Substitutions in a minibinder against a Roseburia DUF5626 protein

The target was a DUF5626 domain-containing protein from Roseburia.

Target sequence: MKKSGKFITALLLSSALICAAIPSQSLQAQTVTITKEAISDDLYCVTELVETSGSGIQPFSATQAKSGSKTVRYENASGTTLWYVTVHASFTYNGSTSSCTSTNVTAESNSSAWKVTNKSSWKSGNTGYASATGHQYNILGMETNTLSRTVSISCTKNGTLQ

Starting binder sequence: DEEEFEREVEKYKAHLRYLASMSEEEFARHFRKYDGTFSARNMAALRRAIVRGDKEALLATFRSMMEEQPDDEEIQISLRDAIRLAEAA

Predicted structure:
């Protein structure tokens, strides 16, 4: 039994009260899409979309939910993360419409040369947003770069995140 | 772009004047996170070059500091950028 199934197996075997509450006892799966863009010889912008799959069988025409996140992270040429901003969002969809129901932001510096400020998140329609500002300082303590980034994640009427 | 680089150079010059105005104690506090990263000799040379406005001493000191941390990519990037600005100033 490798790992993703352990918790579900234990629940299915051990409790009558929650058997119906283990909804098919579905395993969450993640789909990850990554793109990378050079900003300069020493700075790369990586965008990563993570989608959490829903349950297996769904009632016909029911409103469905899913969650996902999209991260923009800045890396040096060696691929070390310098700082990032992530929007986390939840959605509902039903084949005709979709809506973003909640958002959250995480943003941090992973490098002593960078600081992150002005974190916020919001939603509008079928889209969740997060923003943050990265500040780069050189060895003299001089701010040499300021990058403000807004990342967005949307859900189509059919539940496709983009 | 050329205008952005000129602004960077002017910001660098202003920052050097700010550092040059520091007492020795203020300078040590400003660079405290580099205690143990660069030698005391190079930190003293850095301060002297900044206070005197000695561009060639400053460049030599930056290069010497790069040799102290040859495997630290972030320090290398930062010192190469400082050299780029110092050469243009």
């Amino acid at each position: 039994m490798k790992k993703s199934g352990k918790f579900i197996t234990a629940l299915l075997l051990s409790s009558a009260l929650i058997c119906a509450a283990i909804p098919s006892q579905s395993l969450q799966a993640q789909t990850v899409t990554i793109t990378k863009e050079a900003i300069s010889d020493d700075l790369y912008c990586v965008t990563e979309l993570v989608e959490t799959s829903g349950s297996g069988i769904q009632p016909f025409s029911a409103t469905q939910a899913k969650s996902g996140s999209k991260t923009v992270r800045y890396e040096n040429a060696s691929g070390t993360t310098l700082w990032y901003v992530t929007v986390h969002a939840s959605f509902t969809y039903n084949g005709s419409t979709s809506s973003c129901t909640s958002t959250n932001v995480t943003a941090e510096s992973n490098s002593s040369a960078w600081k992150v400020t002005n974190k916020s998140s919001w939603k509008s329609g079928n889209t969740g947003y997060a923003s943050a500002t990265g500040h780069q300082y050189n060895i003299l303590g001089m701010e040499t770069n300021t990058l403000s980034r807004t990342v967005s994640i949307s859900c189509t009427k059919n539940g496709t995140l983009q | 772009d050329e205008e952005e680089f000129e602004r960077e150079v002017e910001k660098y010059k202003a920052h050097l004047r700010y550092l040059a105005s520091m007492s020795e104690e203020e300078f040590a506090r400003h660079f405290r996170k580099y205690d143990g990263t660069f030698s005391a000799r190079n930190m003293a040379a850095l301060r002297r070059a900044i206070v005197r406005g000695d561009k060639e001493a400053l460049l030599a000191t930056f290069r010497s500091m790069m040799e102290e941390q040859p495997d630290d990519e972030e320090i290398q990037i930062s010192l190469r950028d400082a050299i780029r600005l110092a050469e243009a100033a």

All structures and all effects on binding described here were computed, not measured.

1. Against the running best, at this point the starting design, Y12K/E73D likely lost on binding by a wide margin. Tyr12, in the binder's first helix, had rested on target Leu140 and Met142, while Glu73, in the fifth, had hydrogen-bonded to the target loop at Ala77 and Ser78. The variant could not be placed reliably on the target. Lysine may have suited the nonpolar site poorly, or aspartate may have been too short, but the two effects could not be separated.

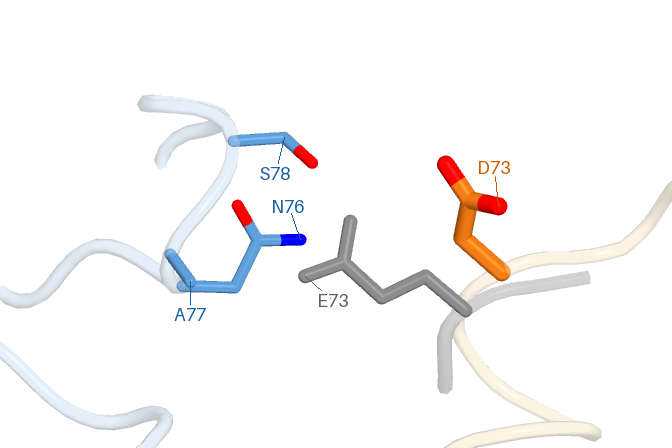
E73D beside target Asn76, Ala77 and Ser78, with the old side chain in gray, the new one in orange and target residues in blue. Each close-up shows one of several predicted models, with close polar atoms joined by dashes; some don't hold up in repeat predictions, and the text doesn't count them.

2. According to the prediction, the F31H/S78D variant bound the target far worse than the running best. Phe31, in the binder's second helix, had lain against target Leu140. Binder Ser78, in the fifth, had touched target Asn138 and hydrogen-bonded to the backbone of Ile139. No dependable complex emerged. Both substitutions raised the polarity beside a largely hydrophobic loop, which plausibly made it more costly to bury.

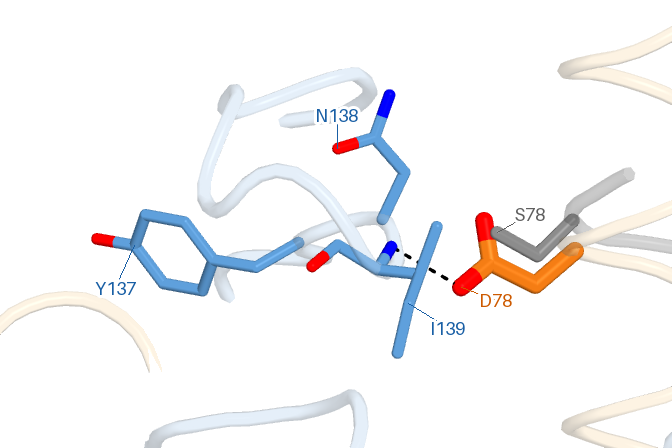
S78D with target Tyr137, Asn138 and Ile139.

3. With L16V/S78R, the modelled interaction was essentially undisturbed. Binder position 16, in the first helix, only grazed target Leu140 as either residue. Arg78 kept the contact with target Asn138, bonded backbone to backbone with Ile139 while packing against it, and reached Ser112 and Ala113. Binder Phe62, Glu74 and Asp81 also gained contacts. The broader interface brought no evident advantage, and the pair was not retained.

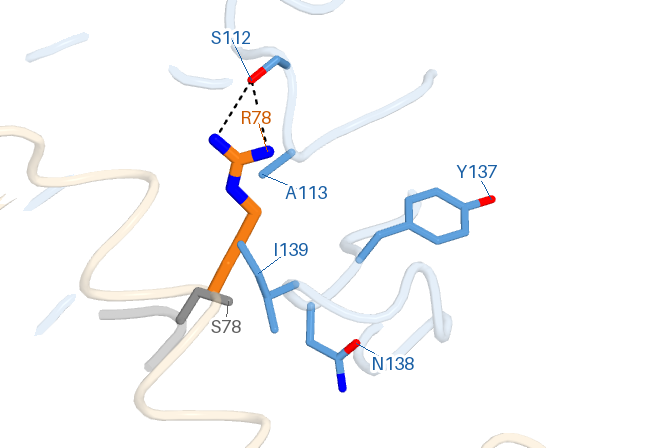
S78R with target Ser112, Ala113, Tyr137, Asn138 and Ile139.

4. Against the running best, Y34W/L79M likely tied on binding. Binder Tyr34, in the second helix, and Leu79, in the fifth, had both pressed on target Ile139, and their replacements did the same. Trp34 added a hydrogen bond to the Ile139 backbone and binder Ser78 gained packing there, while Tyr12 lost its contact with target Leu140. The surroundings of Ile139 apparently accommodated other hydrophobic shapes without rewarding them, and neither substitution was kept.

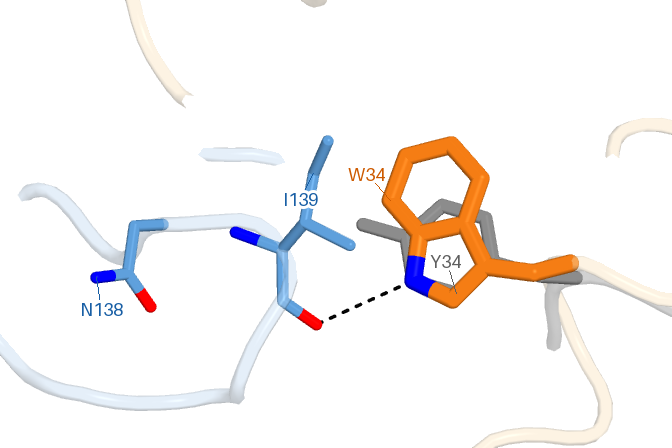
Y34W next to target Asn138 and Ile139.

5. The L16I/H30Y variant was predicted to bind no differently from the running best. Binder Ile16 remained as marginal to target Leu140 as leucine had been. In the second helix, Tyr30 reproduced the hydrogen bond from His30 to the Leu140 backbone, suggesting that either polar ring could serve. Binder Lys33 lost its bond to the backbone of target Ser112 at no apparent net cost. The running best stood.

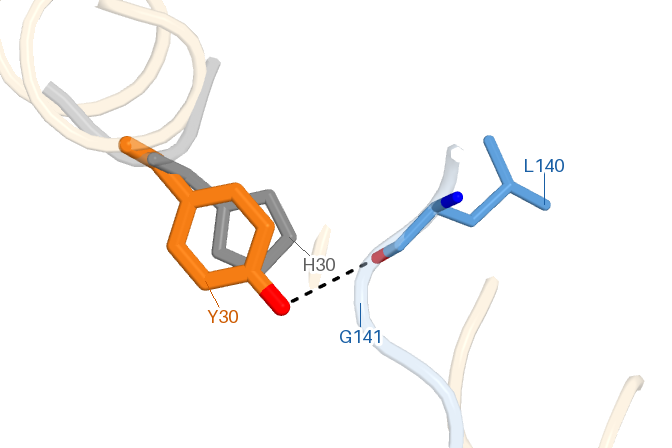
H30Y alongside target Leu140 and Gly141.

6. Due to Y12D/E74P, the predicted interaction was severely undermined, and no credible binding arrangement was found. Aspartate removed the binder's aromatic cover over target Leu140 and Met142, so a charge at position 12 had again accompanied a large loss. Binder Glu74 had only brushed target Asn76, Leu82 and Ser111, but proline lacks a backbone NH and could have disturbed the fifth helix. Either substitution might have been responsible.

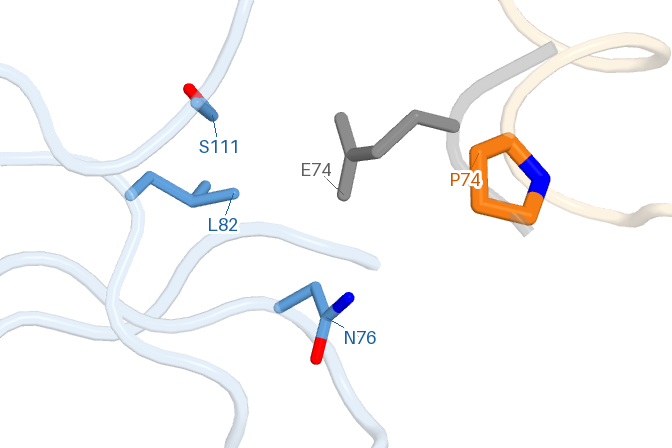
E74P near target Asn76, Leu82 and Ser111.

7. Against the running best, E8M/H15V likely won on binding. Both positions lay in the binder's first helix. Glu8 had scarcely reached target Met142 and Thr144, whereas Met8 packed against both. His15 had touched target Leu140, Gly141 and Met142 and hydrogen-bonded to the Leu140 backbone, but Val15 kept only the Met142 contact. A more nonpolar setting for Met142 may have outweighed the lost bond. The variant became the running best.

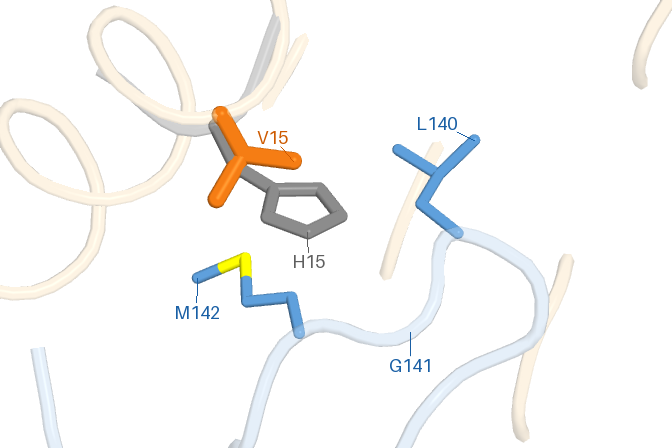
H15V with target Leu140, Gly141 and Met142.

8. According to the prediction, the E4K/Y34F variant bound about as well as the running best. Binder position 4, early in the first helix, made no lasting target contact with either charge. Phe34 packed on target Ile139 as tyrosine had, although binder Phe38 lost its contact with that residue. Together with the tryptophan of step 4, this suggested that the ring at position 34 mattered more than its polar group. The pair was set aside.

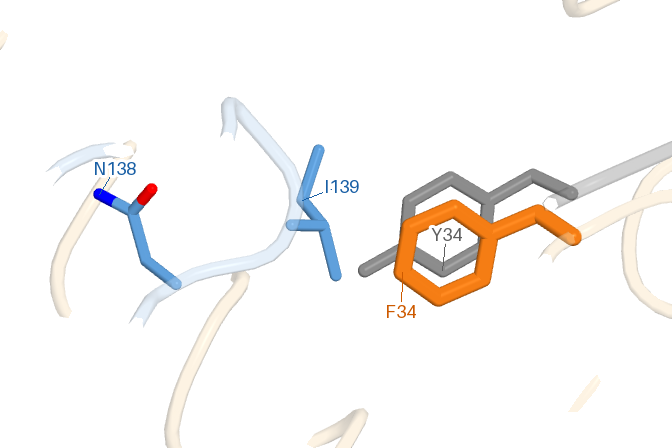
Y34F beside target Asn138 and Ile139.

9. Due to L79S/A82L, the modelled interaction was reinforced. In the binder's fifth helix, Ser79 gave up most of the contact that leucine had made with target Ile139. One turn along, Leu82 reached target Asn138 and Leu140, where alanine had made no consistent contact. Binder Leu46, in the third helix, now also met Leu140, and binder Ser78 packed on Ile139. Fuller enclosure of Leu140 was a plausible source of the gain, and both substitutions were carried forward.

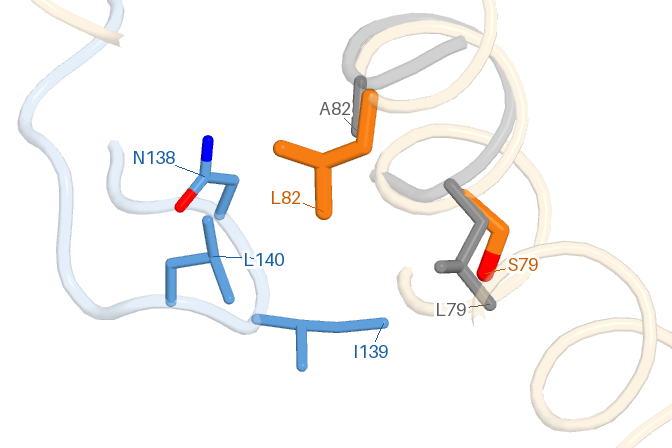
A82L and L79S around target Asn138, Ile139 and Leu140.

10. Against the running best, M8R/F38V likely lost on binding. Binder Arg8 still touched target Thr144 and hydrogen-bonded to the Glu143 backbone, but no longer covered Met142. Val38, in a binder loop, lacked the contact that phenylalanine had made with target Ile139. Binder Asp81 gained a bond to target Asn138, while Lys11 and His30 lost their bonds to the target backbone and Phe62 left Leu140. The new polar contacts apparently did not repay these scattered losses, and the variant was dropped.

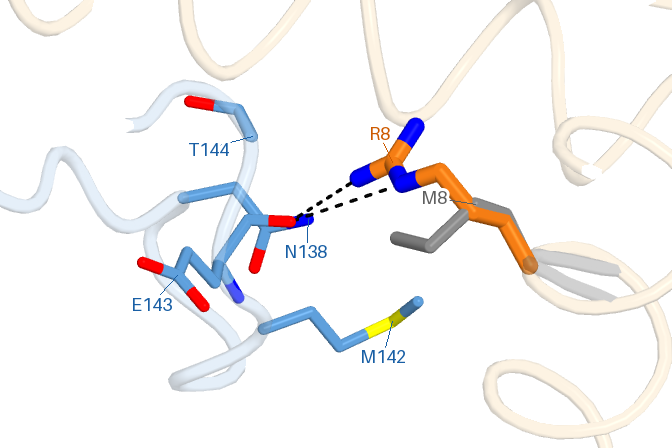
M8R with target Asn138, Met142, Glu143 and Thr144, the old binder superimposed on the new pose.

11. The M8E/S79L variant was predicted to bind much like the running best. Both substitutions restored starting residues. Binder Glu8 only skimmed target Met142, and Leu79 again packed on Ile139, while binder Phe38 and Ser78 lost packing on Ile139 and Leu46 lost it on Leu140. The tie pointed to Val15 and Leu82 as the more important parts of the earlier gains, although the two reversions might have offset each other. Met8 and Ser79 stayed.

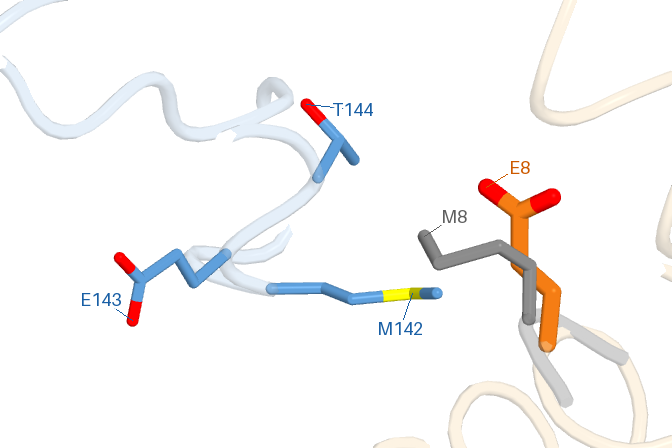
M8E near target Met142, Glu143 and Thr144.

12. With E73L/L82E, the predicted interaction was greatly weakened, leaving no trustworthy model of the complex. Binder Glu73 had packed on target Asn76 and hydrogen-bonded to Ala77 and Ser78, though it also lay near the like charge of Asp42. Leucine could not offer those side-chain bonds. At binder position 82, glutamate put a carboxylate where leucine had covered target Asn138 and Leu140. Burying that charge was a plausible penalty, but this step alone could not apportion the loss.

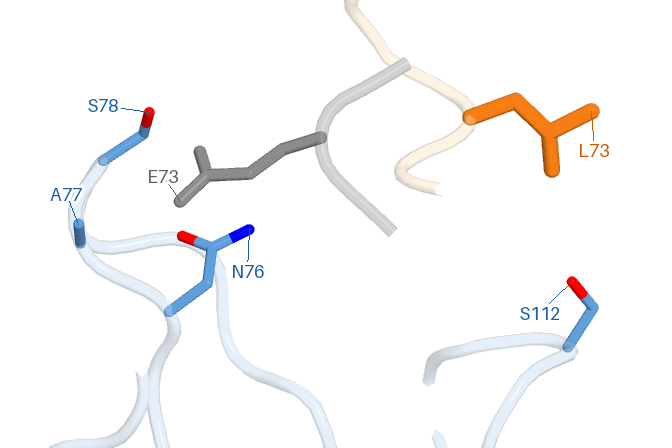
E73L with target Asn76, Ala77, Ser78 and Ser112, the variant superimposed on the earlier design's pose.

13. Against the running best, V9D/E73P likely tied on binding. Binder position 9, in the first helix, stayed clear of the target. Pro73 made only glancing contact with target Asn76 and Ser78, and binder Glu74 lost a hydrogen bond to Asn76. The bonds made by Glu73 therefore seemed dispensable, perhaps because losing them also removed an acid from the vicinity of target Asp42. The substitutions were not adopted.

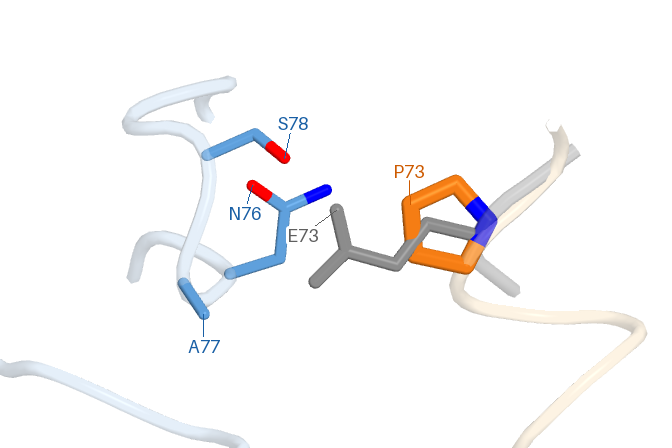
E73P beside target Asn76, Ala77 and Ser78.

14. According to the prediction, the K11L/E73D variant bound far worse than the running best and had no well-defined position on the target. Lys11, in the binder's first helix, had both packed on target Met142 and hydrogen-bonded to the Glu143 backbone, a bond that a leucine side chain cannot make. Binder Asp73 may have kept the repulsion from target Asp42 while falling short of glutamate's partners. As in step 1, its effect was not isolated.

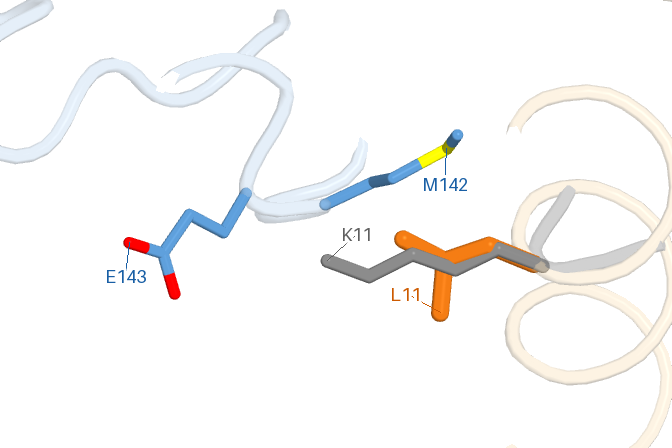
K11L with target Met142 and Glu143, the variant superimposed on the earlier design's pose.

15. Due to E73L/I77V, the computed interaction was reinforced. Binder Leu73 packed along target Asn76, Ala77 and Ser78, replacing the hydrogen bonds of glutamate and removing its charge near Asp42. One turn further along the fifth helix, the smaller Val77 preserved the contact of isoleucine with target Asp42. Packing without repulsion could explain the gain, although valine may have contributed. The result also implicated L82E in the loss at step 12. This variant became the running best.

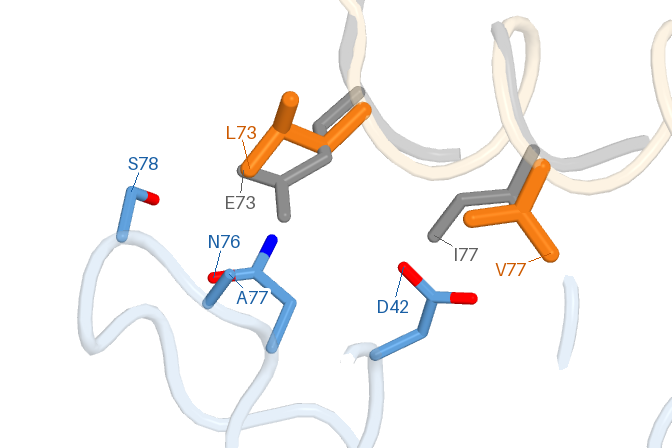
E73L and I77V with target Asp42, Asn76, Ala77 and Ser78.

16. Against the running best, E74D/L82K likely lost heavily on binding, and no reliable complex was obtained. Binder Glu74 had hydrogen-bonded to target Asn76 and packed on target Leu82 and Ala113, which the shorter aspartate might not have reached. The binder's own Leu82 had covered target Asn138, Ile139 and Leu140. Charges of both signs at binder position 82 had now accompanied large losses, consistent with a need for nonpolar character there.

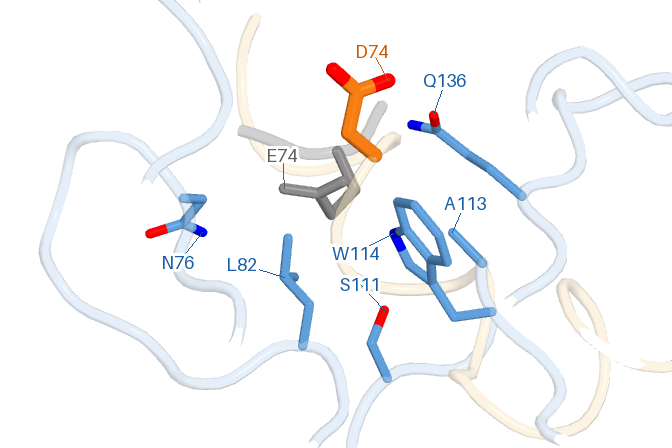
E74D with target Asn76, Leu82, Ser111, Ala113, Trp114 and Gln136, the variant superimposed on the earlier design's pose.

The best design overall came from step 15 and carried E8M/H15V/E73L/I77V/L79S/A82L. It was predicted to bind far better than the starting design, and its interface was modelled with confidence.

Final binder sequence: DEEEFERMVEKYKAVLRYLASMSEEEFARHFRKYDGTFSARNMAALRRAIVRGDKEALLATFRSMMEEQPDDLEIQVSSRDLIRLAEAA

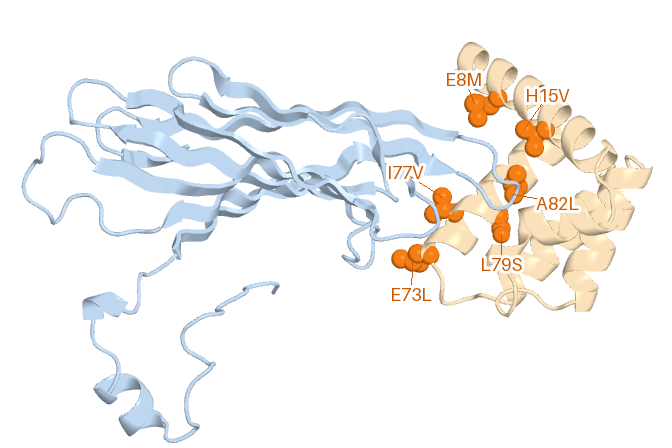
The final complex, with the target in pale blue, the binder in pale orange and side chains that differ from the start as orange spheres.

The predictions favored a binder that enclosed the target's hydrophobic loop residues Ile139, Leu140 and Met142. Binder Tyr12, Leu19, Phe31, Leu46, Phe62 and Leu82 surrounded Leu140, while Tyr34, Phe38, Ser78 and Leu82 met Ile139, with any of three aromatic residues tolerated at position 34. Met8, Lys11, Tyr12 and Val15 covered Met142, although methionine at position 8 appeared optional. Polar residues fitted where they could bond to the target backbone: Lys11 to Glu143, histidine or tyrosine at position 30 to Leu140, Lys33 to Ser112 and Ser78 to Ile139.

Near target Asp42 and the Asn76 loop, the predictions favored binder Leu73 together with Val77, with Glu74 bonding to Asn76 and Arg80 forming a salt bridge to Asp42. They most consistently disfavored charged residues at binder positions 12 and 82 and aspartate at 73. Histidine at 31, aspartate at 78, valine at 38, arginine at 8, leucine at 11, and proline or aspartate at 74 also accompanied predicted losses. Since every substitution was made as part of a pair, each of these individual preferences remained an inference.